The target is a stress-response A/B barrel domain-containing protein from Pseudonocardia. Its site is mostly helical, mixing nonpolar side chains with several glutamates and an arginine.

Target sequence: MLSHTVLFRLRRPFDDEQRAEFVAALRTFAAEAPLTAGPMTVTVNLGVRDPANARFADAALSATFTDAETFTSYLKHPRHQVLATEVLEPACASWLSLQAEVS

Starting minibinder, 93 residues: SREEKLKKILEILKENAKELIKKYKKSEKAKEKLKEYYELLEEILKSKAYPKMSFPYLNALSVFPEKIEELSDEEVEKKFKELKEEYEKYKKR

In silico complex, binder last:
């Protein structure tokens, strides 16, 4: 089992509407994410610490995949490509992605 | 560019739909909607409507062929009708 987590940092400045649109798009995608072994989770930074600090992400996606081959197929999947092209690339300054083994 | 990426994505969706039509055997009614979906993708590409389309619509468009196996004929018909009606709004712009 492969655990995938990606943390997104939005381009600054952004307002509440832009943040809400980004999160809604992530939730729309996650509801029917392709090739996952279980649900995809969307999480949003609570702002417990100063959100302007570059160490903190604004939102995240996480999911499990059967293996690395399935995850590679997920990245190339047209539904993921729509998300990347229409949502991630325009809105994000950066992101960090982690793939980890799950026992 | 964004427009070139969207065009490539839609071409992939069209080719995937073509292959699915060849092997789909669960329901003749749903198969007819897959053929109509293929034609819708061709019209979207020809009209170059895709740069104006919203992410929720593009996402729904990309999901449709994969849902066929999980949906009843009535659900397939309803979802395709929604895709078609939304496309008609973009055409008016």
């Amino acid at each position: 089992m492969l655990s995938h987590t990606v943390l997104f940092r939005l381009r600054r400045p952004f307002d509440d509407e832009q943040r809400a649109e980004f999160v809604a798009a992530l939730r729309t995608f996650a509801a029917e994410a392709p090739l996952t072994a279980g649900p995809m989770t969307v999480t949003v930074n609570l702002g417990v610490r100063d959100p302007a600090n570059a160490r903190f992400a604004d939102a995240a996606l996480s999911a499990t995949f059967t293996d690395a081959e399935t995850f590679t197929s997920y990245l190339k999947h047209p539904r993921h490509q729509v998300l990347a092209t229409e949502v991630l690339e325009p809105a994000c300054a950066s992101w960090l992605s982690l793939q980890a083994e799950v026992s | 560019s964004r427009e070139e990426k969207l065009k490539k994505i839609l071409e992939i969706l069209k080719e995937n739909a073509k292959e699915l039509i060849k092997k789909y055997k669960k329901s003749e009614k749903a198969k007819e909607k897959l053929k109509e979906y293929y034609e819708l993708l061709e019209e979207i590409l020809k009209s170059k409507a895709y740069p104006k389309m919203s992410f929720p619509y593009l996402n729904a468009l990309s999901v449709f062929p994969e849902k066929i196996e999980e949906l009843s004929d009535e659900e397939v018909e309803k979802k395709f009708k929604e895709l078609k009606e939304e496309y008609e709004k973009y055409k008016k712009r």

Every structure and outcome here is a model's prediction, not an experimental finding. Each step mutates the working design, meaning the best binder so far.

## Step 1

Problem: In binder helix 1, Leu6 contacts target Thr85 and Glu86, and Asn16 grazes target Pro78. In helix 3, Glu66 bonds with target His77 and Arg79. Do L6E, N16F and E66Q affect binding?

Solution: Yes, they are predicted to weaken it. Glu6 sits beside target Glu86, Phe16 finds no steady partner, and Gln66 loses a salt bridge. Repulsion and lost charge pairing probably both contribute.

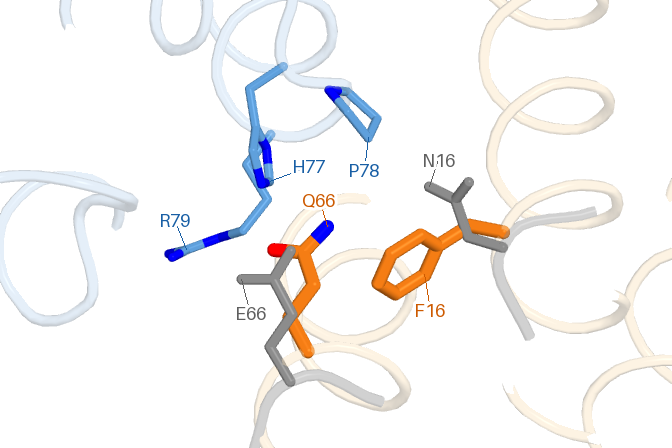
E66Q and N16F, old side chains gray and new orange, with target His77, Pro78 and Arg79 in blue. Here and below, any dashes link polar atoms that lie close in one sampled model; the text counts only contacts that most of the models share.

## Step 2

Problem: Binder loop residue Tyr50 has no steady target contact; Glu66 hydrogen-bonds to target His77 and salt-bridges to Arg79. What is expected of Y50F with E66D?

Solution: Binding is likely improved, and both mutations enter the working design. Phe50 stays unengaged. Asp66 loses the hydrogen bond but rests against target Arg79, keeping the bridge. The shorter acid may fit better, though neither mutation is tested alone.

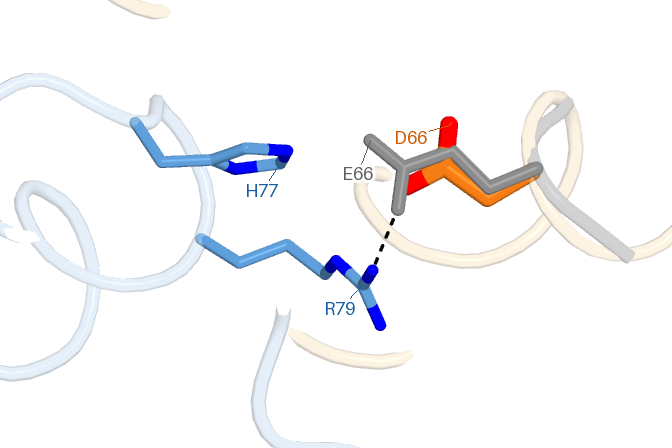
E66D with target His77 and Arg79.

## Step 3

Problem: Binder Leu13 contacts target Pro78, and Asp66 pairs with target Arg79. Are L13F and D66N an improvement or a liability?

Solution: A predicted liability. Phe13 still meets the proline, but neutral Asn66 only brushes the arginine, suggesting that the lost charge matters.

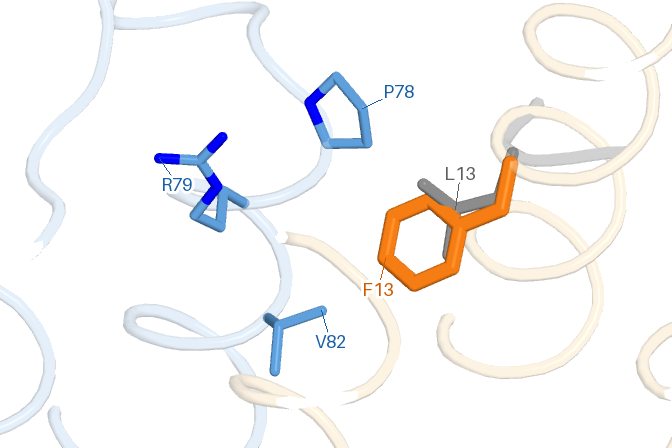
L13F with target Pro78, Arg79 and Val82.

## Step 4

Problem: Binder Ile9, in helix 1, lies against target Gln81 and Val82. Does I9L do anything to binding?

Solution: Yes, modelled binding weakens. Leu9 keeps both partners, but binder Leu6 loses target Thr85, and Asp66 sits less snugly against target Arg79. Moving the side chain's branch may disturb the fit.

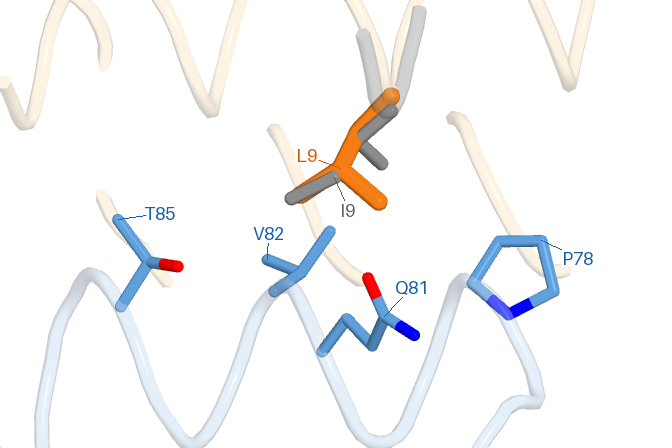
I9L with target Pro78, Gln81, Val82 and Thr85.

## Step 5

Problem: Binder loop residue Met53 grazes target Glu86, while Lys67 in helix 3 salt-bridges to target Glu32. How should M53T with K67M fare?

Solution: Binding is expected to suffer. Thr53 remains marginal, and uncharged Met67 lets go of the target. The lost bridge is the likelier cause.

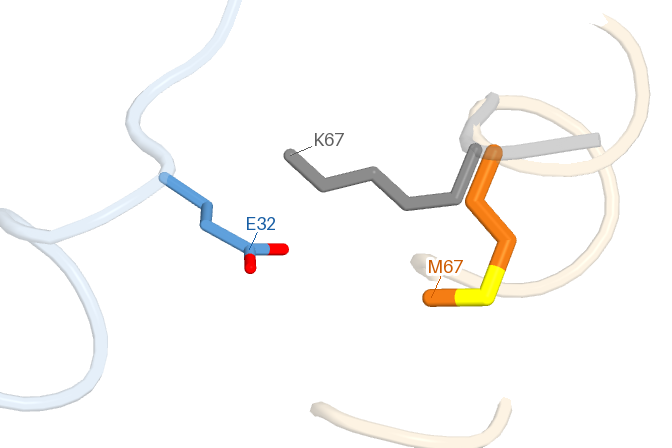
K67M with target Glu32.

## Step 6

Problem: Binder Leu6 touches target Thr85 and Glu86; Ile9 touches target Gln81 and Val82. Do L6K and I9P help or hurt?

Solution: They are predicted to hurt greatly. The binder cannot be placed reliably, perhaps because proline disrupts helix 1 while lysine replaces a nonpolar contact.

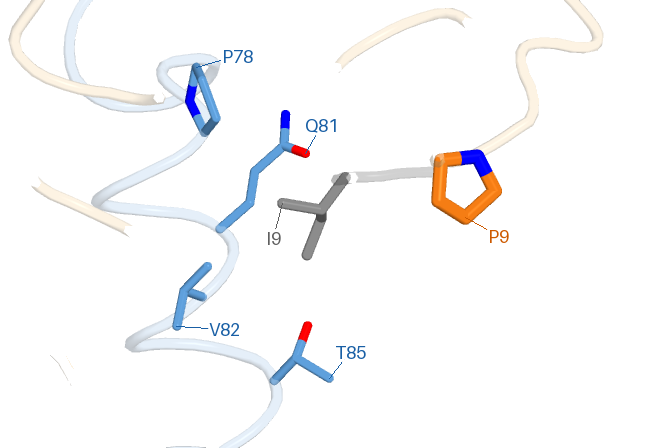
I9P laid onto the earlier pose, with target Pro78, Gln81, Val82 and Thr85.

## Step 7

Problem: Binder Phe55, in helix 3, nestles among target Ala25, Thr28, Val82, Leu83, Glu86 and Val87. Ser62 meets target Arg79, and Leu6 target Thr85 and Glu86. Do L6G, F55I and S62E change binding?

Solution: Yes, predicted binding falls sharply, with no dependable arrangement. Glycine and isoleucine plausibly leave nonpolar surface uncovered, but the three effects cannot be separated.

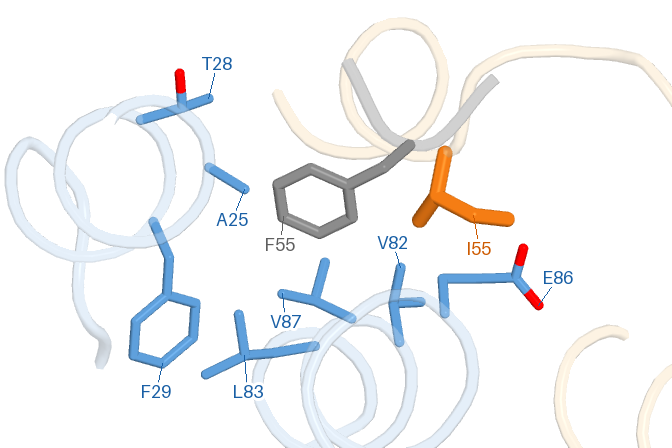
F55I laid onto the earlier pose, with target residues including Ala25, Val82, Leu83 and Val87.

## Step 8

Problem: Binder Leu13, Asp66 and Lys67 engage target Pro78, Arg79 and Glu32, respectively. What is the outlook for L13K, D66N and K67M?

Solution: Binding is expected to be far poorer, and the binder's position is uncertain. Removing two salt-bridging charges while putting lysine at a nonpolar contact could explain it.

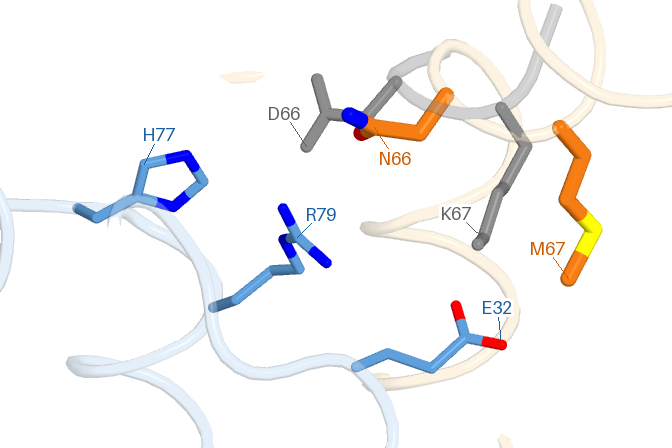
D66N and K67M laid onto the earlier pose, with target Glu32, His77 and Arg79.

## Step 9

Problem: Binder Lys5 and Lys67 pair with target Glu89 and Glu32; Lys5 and Leu6 also touch target Thr85. Are K5H, L6F and K67Q an asset or a liability?

Solution: A large predicted liability. No trustworthy complex emerges, possibly because two positive charges disappear and phenylalanine crowds the interface.

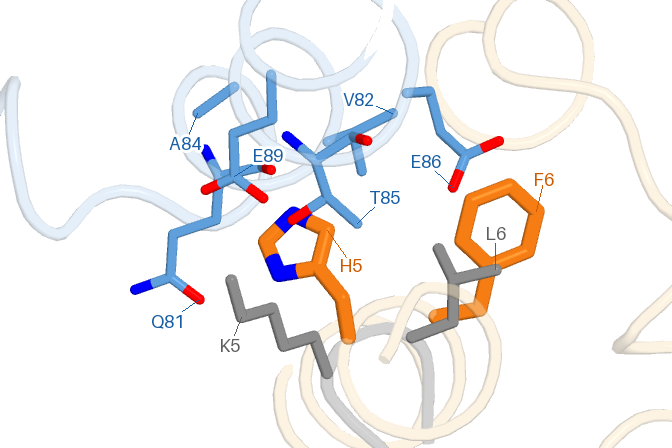
K5H and L6F laid onto the earlier pose, with target residues including Thr85, Glu86 and Glu89.

## Step 10

Problem: Binder Ser62 sits against target Arg79. Does S62P matter to binding?

Solution: Yes, computed binding is much weaker, with no reliable placement. Proline lacks the backbone hydrogen that helices use for bonding, so it probably distorts helix 3.

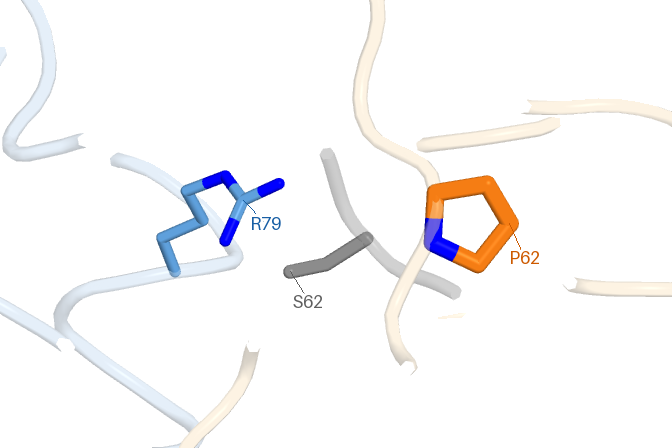
S62P with target Arg79.

## Step 11

Problem: Binder Ile12 skims target Pro78 and Gln81; Leu58, in helix 3, contacts target Glu86. What is expected of I12V with L58F?

Solution: Predicted binding is severely impaired. Val12 still skims the proline and Phe58 still meets the glutamate, so the contacts do not explain the drop.

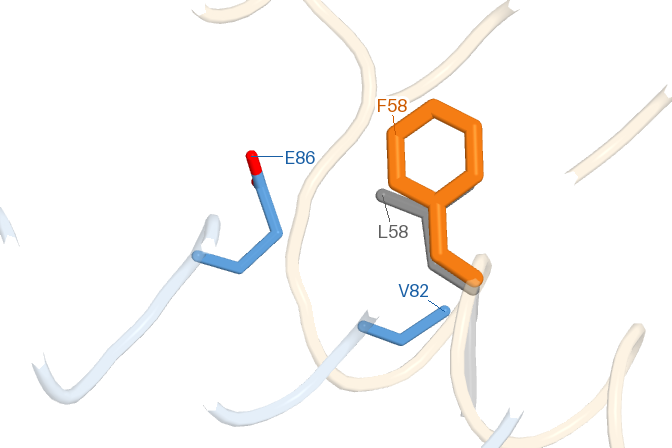
L58F with target Val82 and Glu86.

## Step 12

Problem: Binder Asn59, in helix 3, lightly touches target Thr28, Phe29 and Val82. Ile12 skims target Pro78 and Gln81, and loop residue Ala49 has no steady partner. Do I12T, A49E and N59L help or hurt?

Solution: They improve predicted binding, and all three are kept. Leu59 settles against target Thr28, Phe29 and Arg79, and Thr12 against target Pro78, while Glu49 stays unengaged. Binder Ser62 gains a hydrogen bond to target Arg79. Leucine plausibly suits this partly nonpolar patch better than an amide, though its contribution is not isolated.

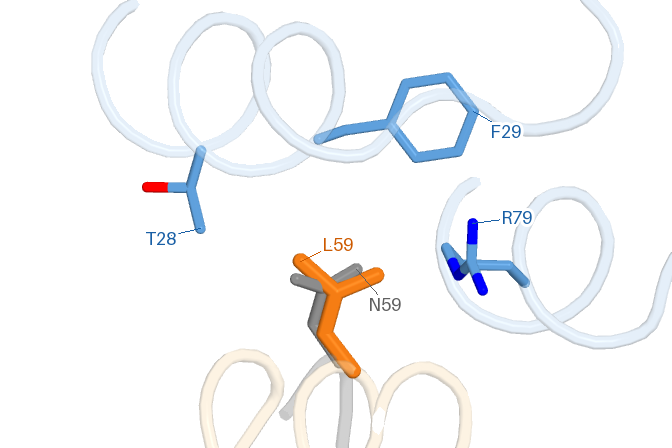
N59L with target Thr28, Phe29 and Arg79.

## Step 13

Problem: Binder Arg2 and Lys5 salt-bridge to target Glu86 and Glu89, and Leu13 contacts target Pro78. Do R2I, K5L and L13H affect binding?

Solution: Yes, modelled binding weakens greatly, leaving the geometry unresolved. Nonpolar replacements cannot pair with the glutamates, which may release helix 1.

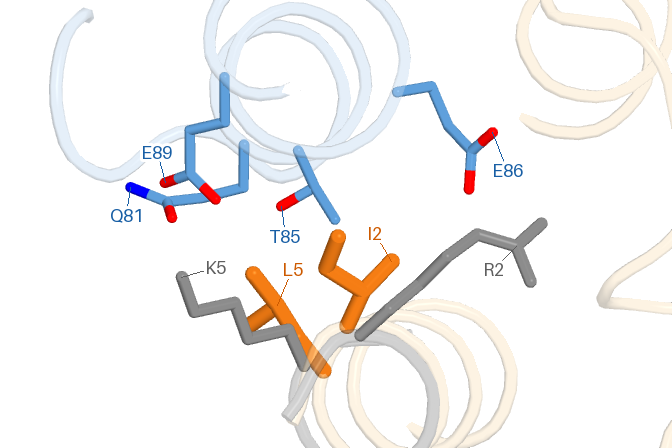
K5L and R2I with target Gln81, Thr85, Glu86 and Glu89.

## Step 14

Problem: Binder Arg2 and Lys5 hold those same bridges, and Phe55 occupies the patch around target Leu83. How should R2K, K5H and F55Y fare?

Solution: Binding is expected to be much worse. Lys2 keeps its bridge, but His5 does not. Tyr55 retains its neighbours, although its hydroxyl may be costly in such nonpolar surroundings.

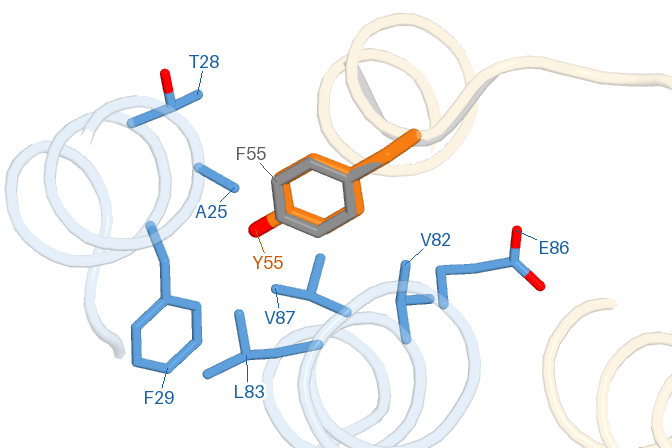
F55Y with target residues including Ala25, Val82, Leu83 and Val87.

## Step 15

Problem: Binder Thr12 contacts target Pro78, and Lys67 pairs with target Glu32. Are T12Y and K67N an improvement or a liability?

Solution: A predicted liability. Tyr12 keeps the proline contact, but Asn67 loses the bridge and binder Ser62 its hydrogen bond. Either loss could contribute.

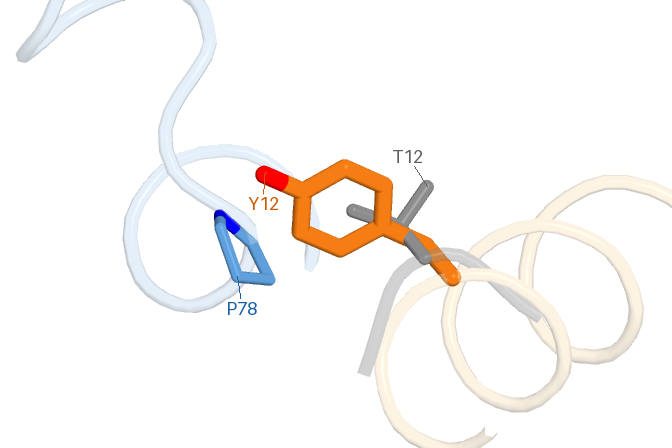
T12Y with target Pro78.

## Step 16

Problem: Binder Leu13 rests against target Pro78. Does L13V do anything to binding?

Solution: Not really; it is predicted to be neutral, and Leu13 stays. Valine still reaches the proline. Binder Asp66 loses its salt bridge, but gains elsewhere, including a backbone hydrogen bond between Leu59 and target Arg79, may compensate.

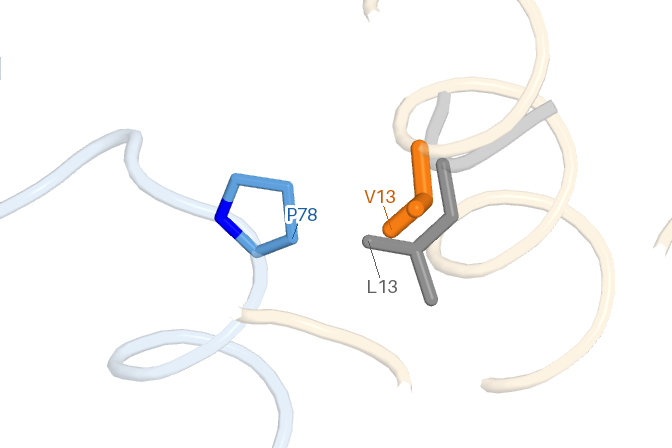
L13V with target Pro78.

## Step 17

Problem: Binder Pro65 lies in helix 3 without steady target contact. Does P65V help or hurt?

Solution: It improves predicted binding and is kept. Val65 is also unengaged, but neighbouring Asp66 gains a hydrogen bond to target His77, while Phe55 loses touch with target Glu86. Removing proline may let the helix adopt a better shape.

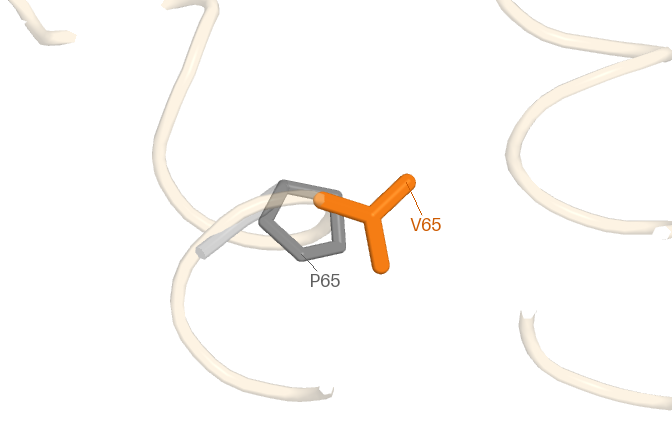
P65V, with no target residue close enough to draw.

## The final design

The best design carries I12T, A49E, Y50F, N59L, P65V and E66D. Its predicted binding is far better than at the start, and its interface is modelled with confidence.

Final sequence: SREEKLKKILETLKENAKELIKKYKKSEKAKEKLKEYYELLEEILKSKEFPKMSFPYLLALSVFVDKIEELSDEEVEKKFKELKEEYEKYKKR

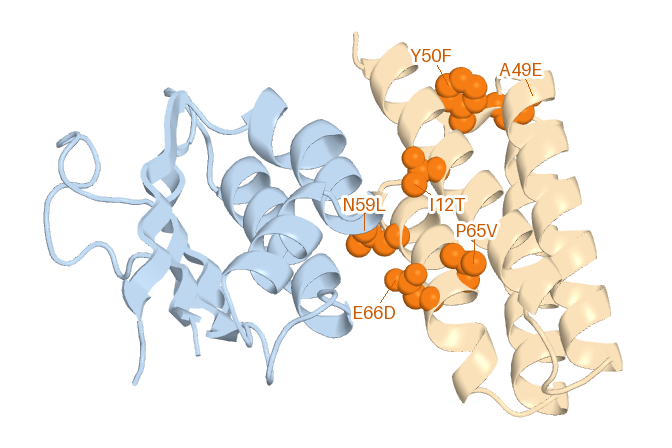
The final complex, target pale blue and binder pale orange, with changed side chains as orange spheres.

The predictions favor a nonpolar centre on two binder helices. Helix 1 lays Leu6, Ile9 and Leu13 along the target from Pro78 to Glu86; isoleucine beats leucine at 9, while valine serves at 13. Helix 3 places Phe55 by target Leu83 and Val87, Leu58 by target Val82, and Leu59 by target Phe29.

Around this centre, they favor complementary charges: binder Arg2, Lys5 and Lys67 facing target Glu86, Glu89 and Glu32, and binder Asp66, with the small polar Ser62, facing target Arg79. Evidence for these charges and for Phe55 comes from combined mutations.

The predictions argue against neutralizing those charges, placing an acid beside target Glu86, replacing Phe55 with isoleucine or tyrosine, or having proline within either contact helix, even where it does not touch the target.